# Nanobody substitutions against a bacterial fructose phosphotransferase

The target is bacterial protein-N(pi)-phosphohistidine--D-fructose phosphotransferase.

Target sequence: MKIVGISACPAGLAHTPMAAKALENAGKKLGYDVKIEQQGSLGQVNKISQAEVDEADFVLLATDQKVIDMDRFKDKPQLKVSIATCIKAPEAVLKKCVNIIESRK

Starting nanobody, numbered sequentially rather than by an antibody scheme: EVQLVESGGGLVQPGGSLTLSCAASGFSISTYIMAWYRQAPGKKRELVAFITPSGSTNYMDSVKGRFTISRDNAKNSVYLQMNSLRAEDTAVYYCAATTLDDDLASWGQGTLVTVSS

The two are predicted to dock like this:
Amino acid sequence: MKIVGISACPAGLAHTPMAAKALENAGKKLGYDVKIEQQGSLGQVNKISQAEVDEADFVLLATDQKVIDMDRFKDKPQLKVSIATCIKAPEAVLKKCVNIIESRK
Amino acid sequence: EVQLVESGGGLVQPGGSLTLSCAASGFSISTYIMAWYRQAPGKKRELVAFITPSGSTNYMDSVKGRFTISRDNAKNSVYLQMNSLRAEDTAVYYCAATTLDDDLASWGQGTLVTVSS
């Protein structure tokens, strides 16, 4: 299972890296390959390439705001979850992504 | 007035240990996410570790197993125990407090950790 995602918050200094780390660590615990790009006032950190998107099974938008460069994800299943929920319950968020994939059929 | 004051930084040899403390005043940390960030010269500030009000912890990969974040709500303080220090851990370390309700964070002024032989 490969999940790529974006975390974003207005300043990009506190919650954005917290959500990214929480999701990536939860992915390691659950056995998922998770990569989270951080978007904030300093631009894109840990940027997701088109090749990585093409290999991904799911896109997670860990944010309440608009994110940049969304054309990369147009043909992928997506879920938008508040950044606070991703910090509080990252394992539950990732499991929901998997459930959506499994229920698409 | 909300204040976070870091202490415990200093010069230490590689392989050594330090404990950083963060004392909060003007608010109770009991409902806050408390975190440590660091910034090395010429680099972006990066998250080191955070601890939730319920006590769940998260660490950046390079410090996992070496650093421990803890909180003591009765003393209104947060700690970072740093073991097996490496030269790349040299940075100014900042304490931060935030909530899940908004993106605003309170920051301390920082404490310098230098790891050098």

All structures and binding outcomes here are computed predictions, not measurements.

## CDR3 and the target loop around Pro10

The first mutant carries D103Y in the binder's CDR3, where Asp103 rests against target Pro10 and hydrogen-bonds to the backbone of Ala11. Computed binding goes down, so the starting design stays. The mutant has no reliable pose to inspect, but a bulky phenol plausibly fits poorly where a small carboxylate approaches the target's main chain.

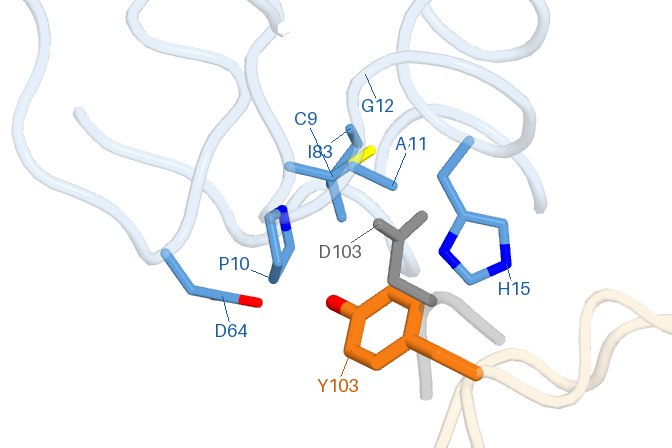
D103Y, with the old side chain in gray, the new one in orange and target residues, including Pro10, Ala11 and His15, in blue. Here and below, any dashes link polar atoms that lie close in one sampled model; the discussion ignores those that don't recur across predictions.

## CDR2 and the target helices

Next come T52R and N58E together in CDR2. Thr52 has no steady contact with the target, while Asn58 hydrogen-bonds to target Asn25. The pair is predicted to stabilize the complex, and this becomes the best design so far.

Arg52 reaches the backbone of target Ile87 with a hydrogen bond, and Glu58 keeps the Asn25 bond while adding contact with Ala22. In CDR3, Thr98 loses its contact with target Met18, and Thr99 its backbone hydrogen bond to target His15. The longer side chains probably gain enough to offset those losses, though neither substitution can be credited alone.

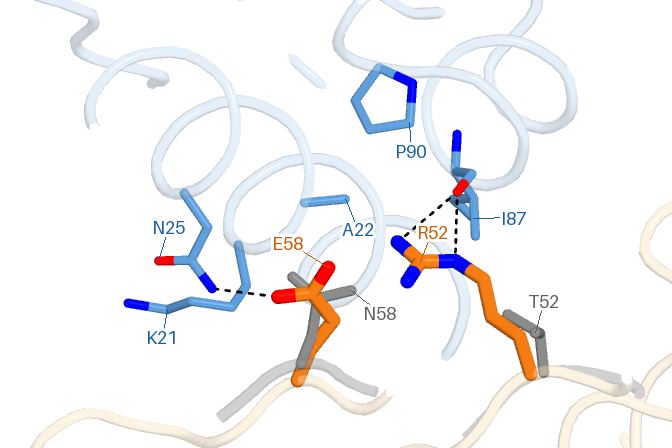
T52R and N58E with target Ala22, Asn25 and Ile87.

S54G removes the side chain of a CDR2 serine that has no lasting partner on the target. Computed binding is about the same, and serine is kept. Gly54 makes no steady contact either, so this position seems to contribute little. Binder Thr98 regains its contact with target Met18, with no evident benefit.

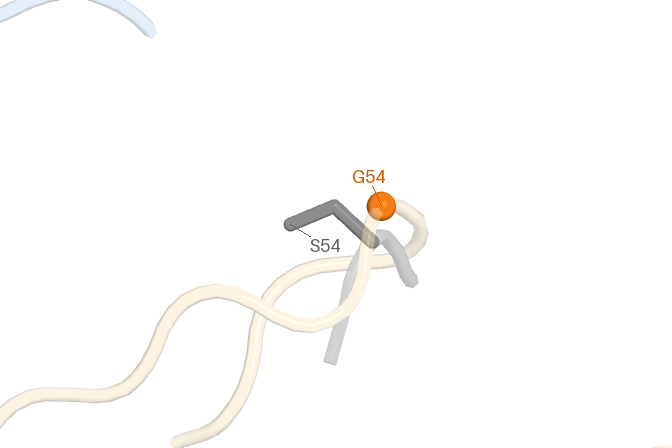
S54G, with no target residue near enough to draw.

The next mutant combines E58R with L100F. Glu58 touches target Ala22 and bonds to Asn25, while Leu100 in CDR3 lies against target His15, Ala84, Ile87 and Lys88. Computed binding drops sharply, and both are discarded. No dependable pose emerges. Arginine could be repelled by nearby target Lys21, or the rigid phenyl ring could fit badly, and the two effects cannot be separated.

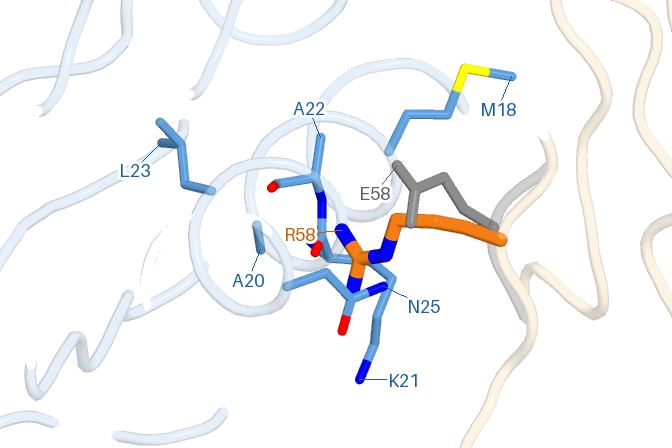
E58R laid onto the earlier design's pose, near target Lys21, Ala22 and Asn25.

F50V changes a CDR2 phenylalanine whose ring sits against target Met18 and Ile87. It is predicted to destabilize the complex strongly, so Phe50 stays. The mutant cannot be placed with confidence. Valine is hydrophobic, but it is short and branches close to the backbone, which probably leaves it unable to fill the ring's space.

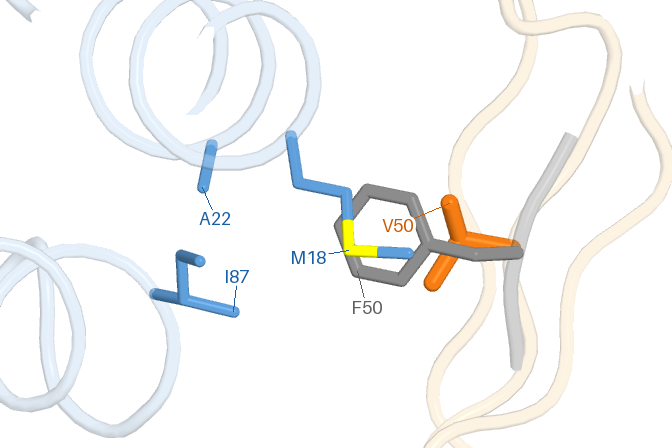
F50V superimposed on the earlier pose, with target Met18, Ala22 and Ile87.

F50L offers the same two target residues a leucine, one carbon larger than valine. Computed binding again goes far down from the best design so far, and the mutant is dropped. Its pose is also uncertain. Apparently hydrophobic character is not sufficient here, and reach or shape matters too.

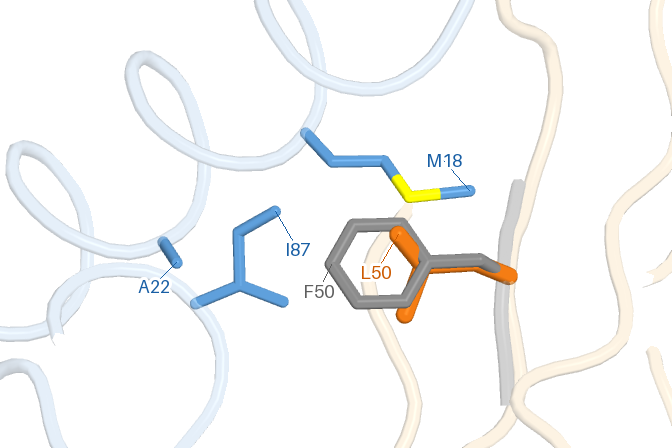
F50L on the earlier design's pose, beside target Met18, Ala22 and Ile87.

With F50S, a small hydroxyl-bearing side chain replaces the ring that meets target Met18 and Ile87. The predicted destabilization is large, and Phe50 is retained. There is no trustworthy pose, but serine would be expected to remove nearly all the nonpolar surface this position supplies.

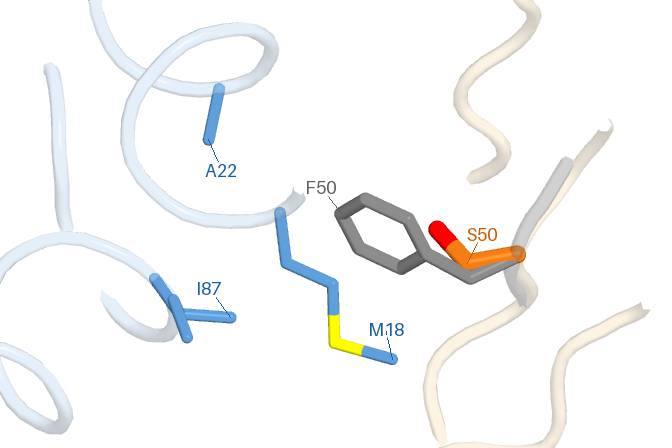
F50S overlaid on the earlier pose, facing target Met18, Ala22 and Ile87.

E58Q swaps the glutamate that contacts target Ala22 and Asn25 for its neutral amide counterpart. Computed binding hardly moves, so Glu58 stays. Gln58 hydrogen-bonds to Asn25 and now leans on that residue instead of Ala22, while binder Thr98 again picks up target Met18. This suggests that position 58 can do without a negative charge.

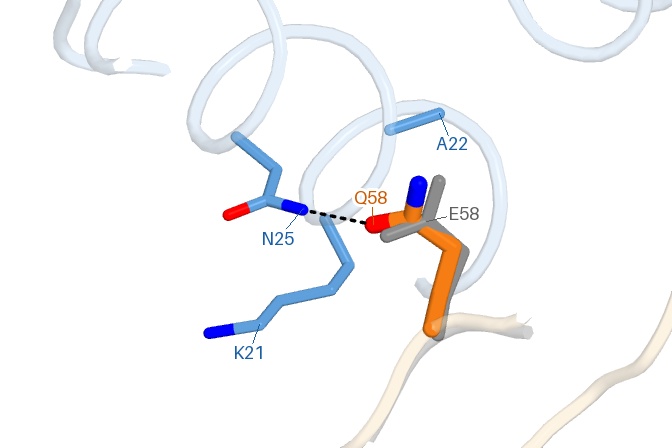
E58Q with target Lys21, Ala22 and Asn25.

Back at the binder's contact with target Met18 and Ile87, F50N replaces the ring with an amide. Computed binding falls steeply, and the substitution is not kept. The complex has no well-defined pose. Asparagine is both short and polar, and burying it against these side chains would probably cost hydrogen bonds to water without replacing them.

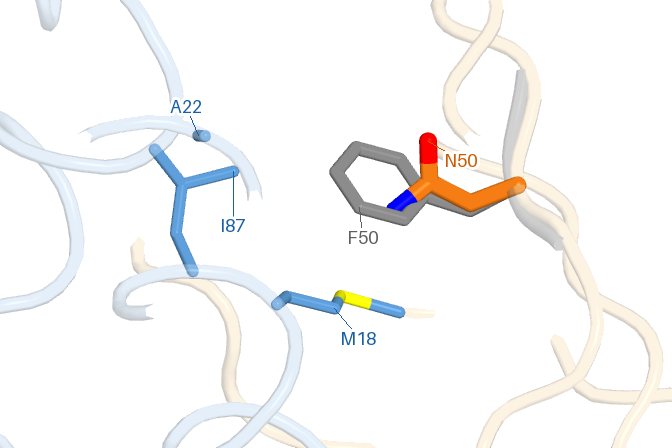
F50N placed on the earlier pose, with target Met18, Ala22 and Ile87.

## CDR1 and the CDR3 contact with Ile87 and Lys88

M34L alters a CDR1 methionine that makes no steady target contact. Computed binding goes up, and Leu34 joins Arg52 and Glu58 in the best design so far. Leucine has no steady contact either. Binder Thr98 recovers target Met18, but it also does so in S54G and E58Q without a gain, so the contacts do not explain the result. An indirect effect on the nanobody's own packing is possible.

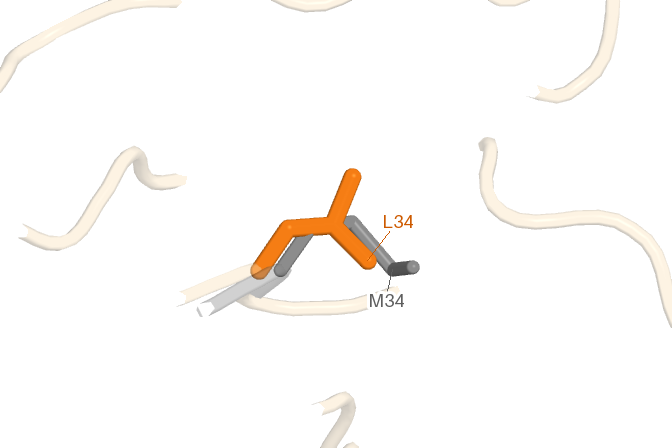
M34L, with no target residue within drawing range.

L100Y puts a tyrosine where the CDR3 leucine meets target His15, Ala84, Ile87 and Lys88. It is predicted to stabilize the complex and is carried forward.

Tyr100 contacts only Ile87 and Lys88, and the backbone of binder Thr99 regains its hydrogen bond to target His15. Binder Tyr37 stops packing against target Ala14, as does Thr98 against His15. The broad ring may suit the isoleucine and the aliphatic stem of the lysine, while letting the loop settle into a better hydrogen-bonding position. A side chain can touch fewer residues and still improve the prediction.

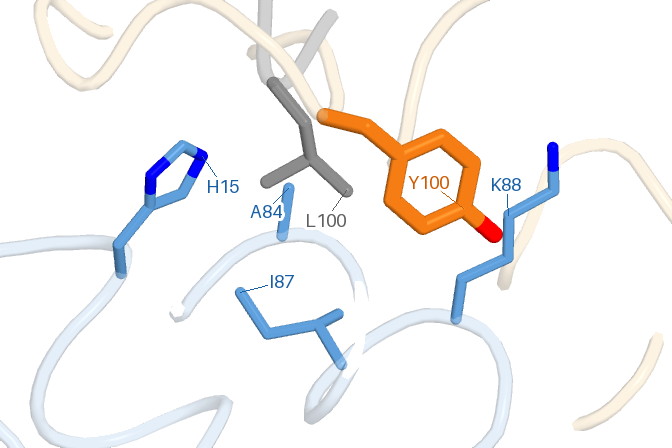
L100Y with target His15, Ala84, Ile87 and Lys88.

## Polar side chains in CDR2 and CDR3

R52M and D103N each remove a charge. Arg52 bonds to the backbone of target Ile87. Asp103 by now lies against target Cys9, Pro10, Ala11 and His15, with hydrogen bonds to the backbones of the last two. Computed binding goes down a long way, and neither substitution is kept.

Met52 only grazes Ile87, and Asn103 retains just Pro10. Binder Phe50 also loses target Ile87, and a hydrogen bond from the binder's Tyr59 backbone to target Asn25 disappears. Methionine cannot donate arginine's hydrogen bond, and an amide is a weaker acceptor than a carboxylate, so either change or both could be responsible.

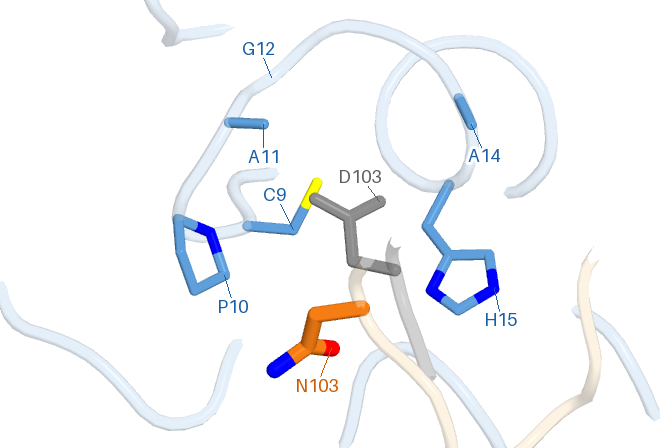
D103N beside target Cys9, Pro10, Ala11 and His15.

E58H tries an imidazole in place of the glutamate facing target Ala22 and Asn25. The complex is predicted to be less stable, so Glu58 remains. His58 touches both residues and keeps the hydrogen bond to Asn25, but the neighboring Tyr59 backbone loses its own bond to that residue. The ring may be harder to accommodate than flexible glutamate or glutamine, nudging the binder's strand out of place.

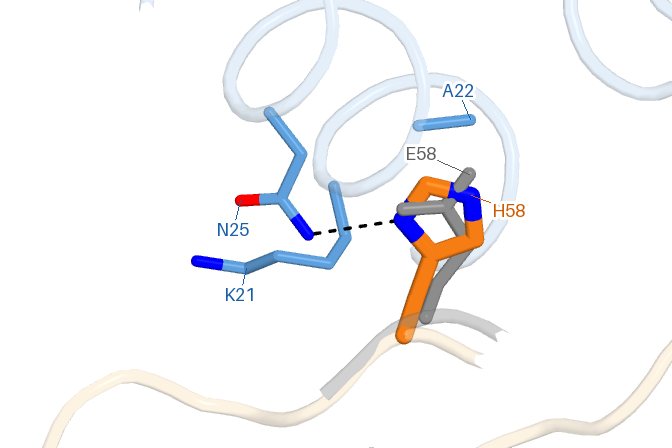
E58H next to target Lys21, Ala22 and Asn25.

In CDR3, T98Y enlarges a threonine that rests on target Met18. This is predicted to destabilize the complex severely, and threonine stays. Tyr98 reaches target Ala14 as well as Met18, but binder Asp103 loses contact with target Pro10, and binder Tyr59 loses its backbone bond to Asn25. Losses at such separate sites suggest that the ring acts as a wedge and shifts the whole binder.

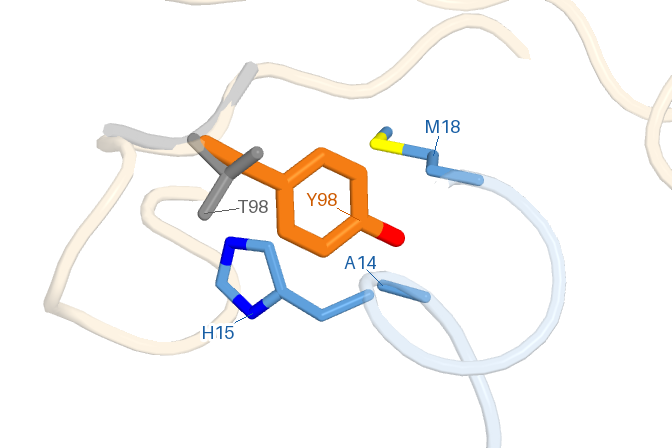
T98Y with target Ala14, His15 and Met18.

D102Y and D103K replace adjacent CDR3 aspartates. Asp102 only brushes target His15, whereas Asp103 contacts the Cys9 to Ala11 stretch and His15, with two hydrogen bonds to backbone. Computed binding goes down, and both aspartates are retained.

Tyr102 fits against target Cys9, Pro10, His15 and Ile83 and hydrogen-bonds to Asp64, and binder Thr98 gains contact with His15. Lys103 has no steady partner. Lysine's charged amine cannot accept hydrogen bonds from backbone NH groups, and that loss plausibly outweighs the tyrosine's new contacts. Whether D102Y would help alone is unknown.

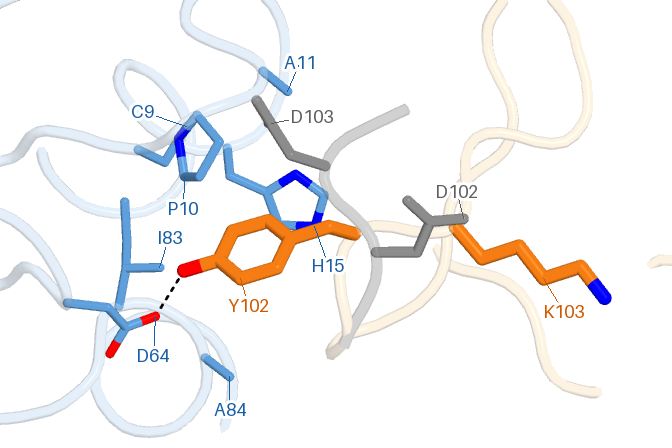
D102Y and D103K among target Cys9, Pro10, His15, Asp64 and Ile83.

## Around target Met18 and Ile87

F50M gives the binder a flexible thioether where its ring touches target Met18 and Ile87. Computed binding is essentially unchanged, and the best design so far keeps Phe50. Met50 holds on to Met18 but not Ile87. Its long, unbranched chain may reach Met18 in a way that valine and leucine cannot, although those single substitutions were made on an earlier design. An aromatic ring does not appear essential.

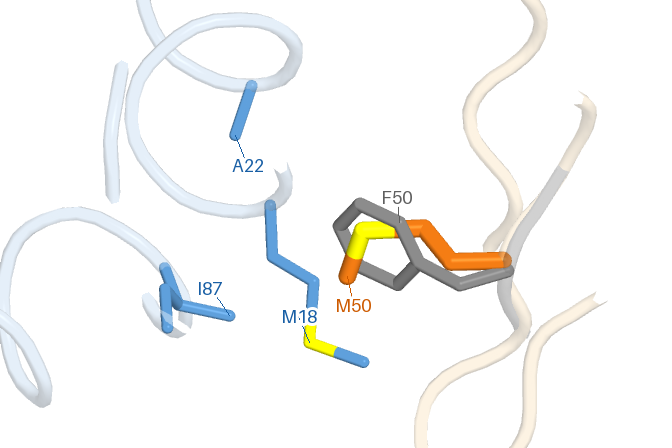
F50M with target Met18, Ala22 and Ile87.

The following mutant pairs F50L with Y100D. Phe50 contacts target Met18 and Ile87, and Tyr100 covers Ile87 and Lys88. A large drop in computed binding rules the pair out, and no convincing pose is found. F50L alone is very damaging in the earlier design, so this says little about Asp100, though a short carboxylate would be expected to cover Ile87 poorly.

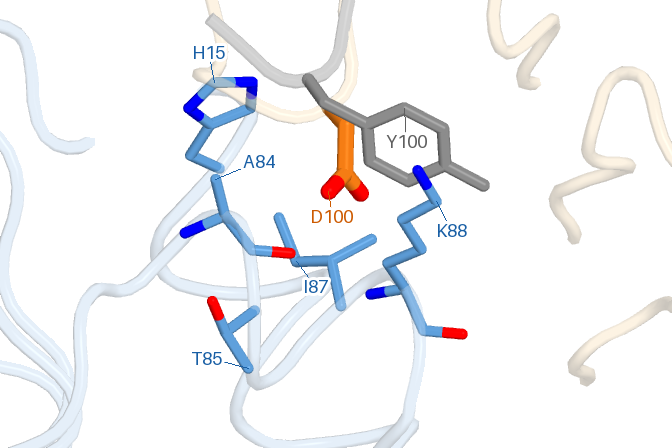
Y100D laid onto the earlier design's pose, near target Ala84, Ile87 and Lys88.

R52Q shortens and neutralizes the CDR2 arginine that bonds to the backbone of target Ile87. It is predicted to destabilize the complex, so Arg52 stays. Gln52 still makes that bond and also presses against Ile87. Binder Tyr37 gains a hydrogen bond to the backbone of target Leu13, while the Tyr59 backbone loses its bond to target Asn25. Perhaps the shorter side chain reaches Ile87 only by tilting the binder, or arginine's charge makes it the better donor.

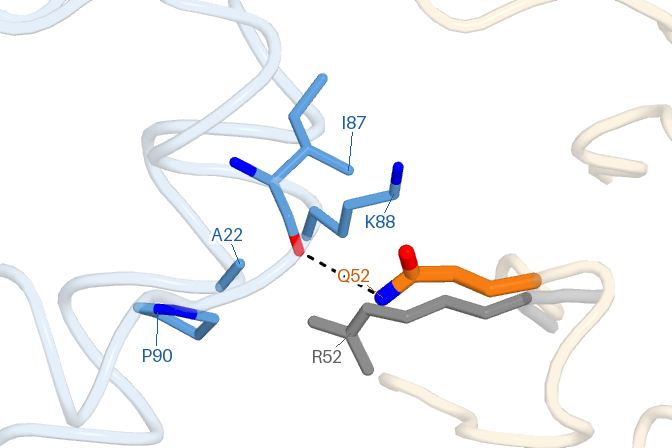
R52Q with target Ala22, Ile87, Lys88 and Pro90.

## The CDR3 flank

L104T replaces the leucine next to binder Asp103, a side chain with no steady target contact. Computed binding goes up, and the substitution is kept. Thr104 has no steady contact either, so the interface contacts offer no explanation. A smaller, more polar, beta-branched residue might favor a useful loop conformation.

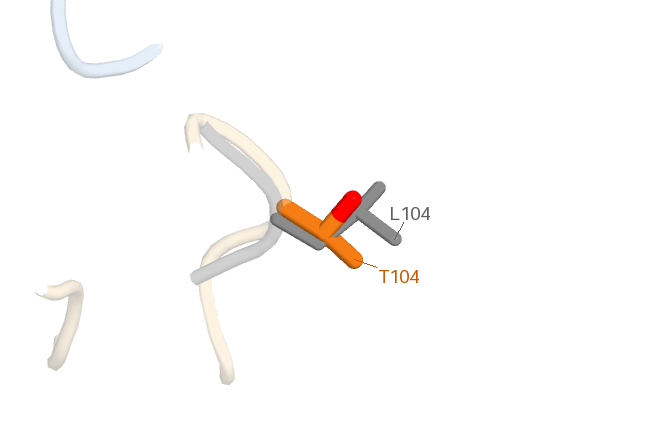
L104T, with no target residue close enough to show.

## The whole interface

The best design overall carries M34L, T52R, N58E, L100Y and L104T. Its computed binding is far above that of the starting nanobody, and its interface is modeled with confidence.

Final sequence: EVQLVESGGGLVQPGGSLTLSCAASGFSISTYILAWYRQAPGKKRELVAFIRPSGSTEYMDSVKGRFTISRDNAKNSVYLQMNSLRAEDTAVYYCAATTYDDDTASWGQGTLVTVSS

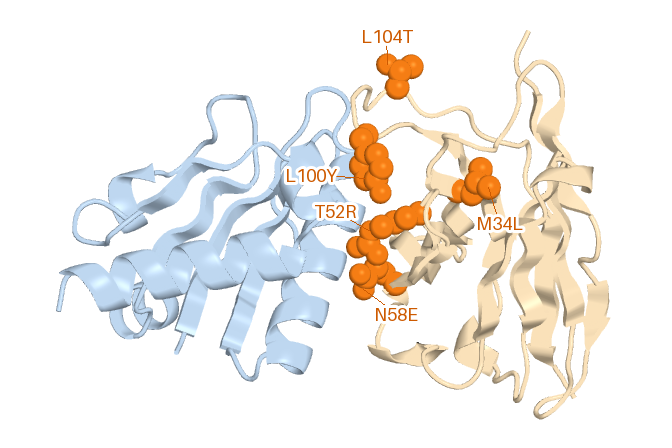
The final complex, with the target in pale blue, the binder in pale orange and side chains that differ from the start as orange spheres.

The predictions favor a hydrophobic center around target Met18, supplied by binder Ile33, Leu47, Phe50 and Thr98. Position 50 does best with a nonpolar side chain of good reach, either phenylalanine or methionine, and does poorly with valine, leucine, serine or asparagine. Position 98 favors compact threonine over tyrosine, whereas at position 100 tyrosine improves on leucine against target Ile87 and Lys88.

Around that center, they favor well-placed hydrogen bonds. Binder Arg52 offers a long donor to the backbone of target Ile87, and glutamate or glutamine at 58 suits target Asn25 better than histidine does. Binder Asp103 offers a small acceptor to the backbones of target Ala11 and His15. Every mutant that replaces it loses computed binding, though only D103Y tests it alone. The binder's main chain contributes as well, through Thr99 to target His15 and Tyr59 to target Asn25, a bond missing from several poorer mutants.

The framework completes the modeled interface, with Tyr37 on target Ala14 and Pro17, Lys44 on target Leu42, and Asp61 forming salt bridges with target Lys21 and Lys28. These positions are untested, so their tolerance is unknown. Outside the direct contacts, the predictions favor binder Leu34 and Thr104. Within the interface, they warn against added bulk or charge reversal that wins new contacts at the expense of existing backbone hydrogen bonds.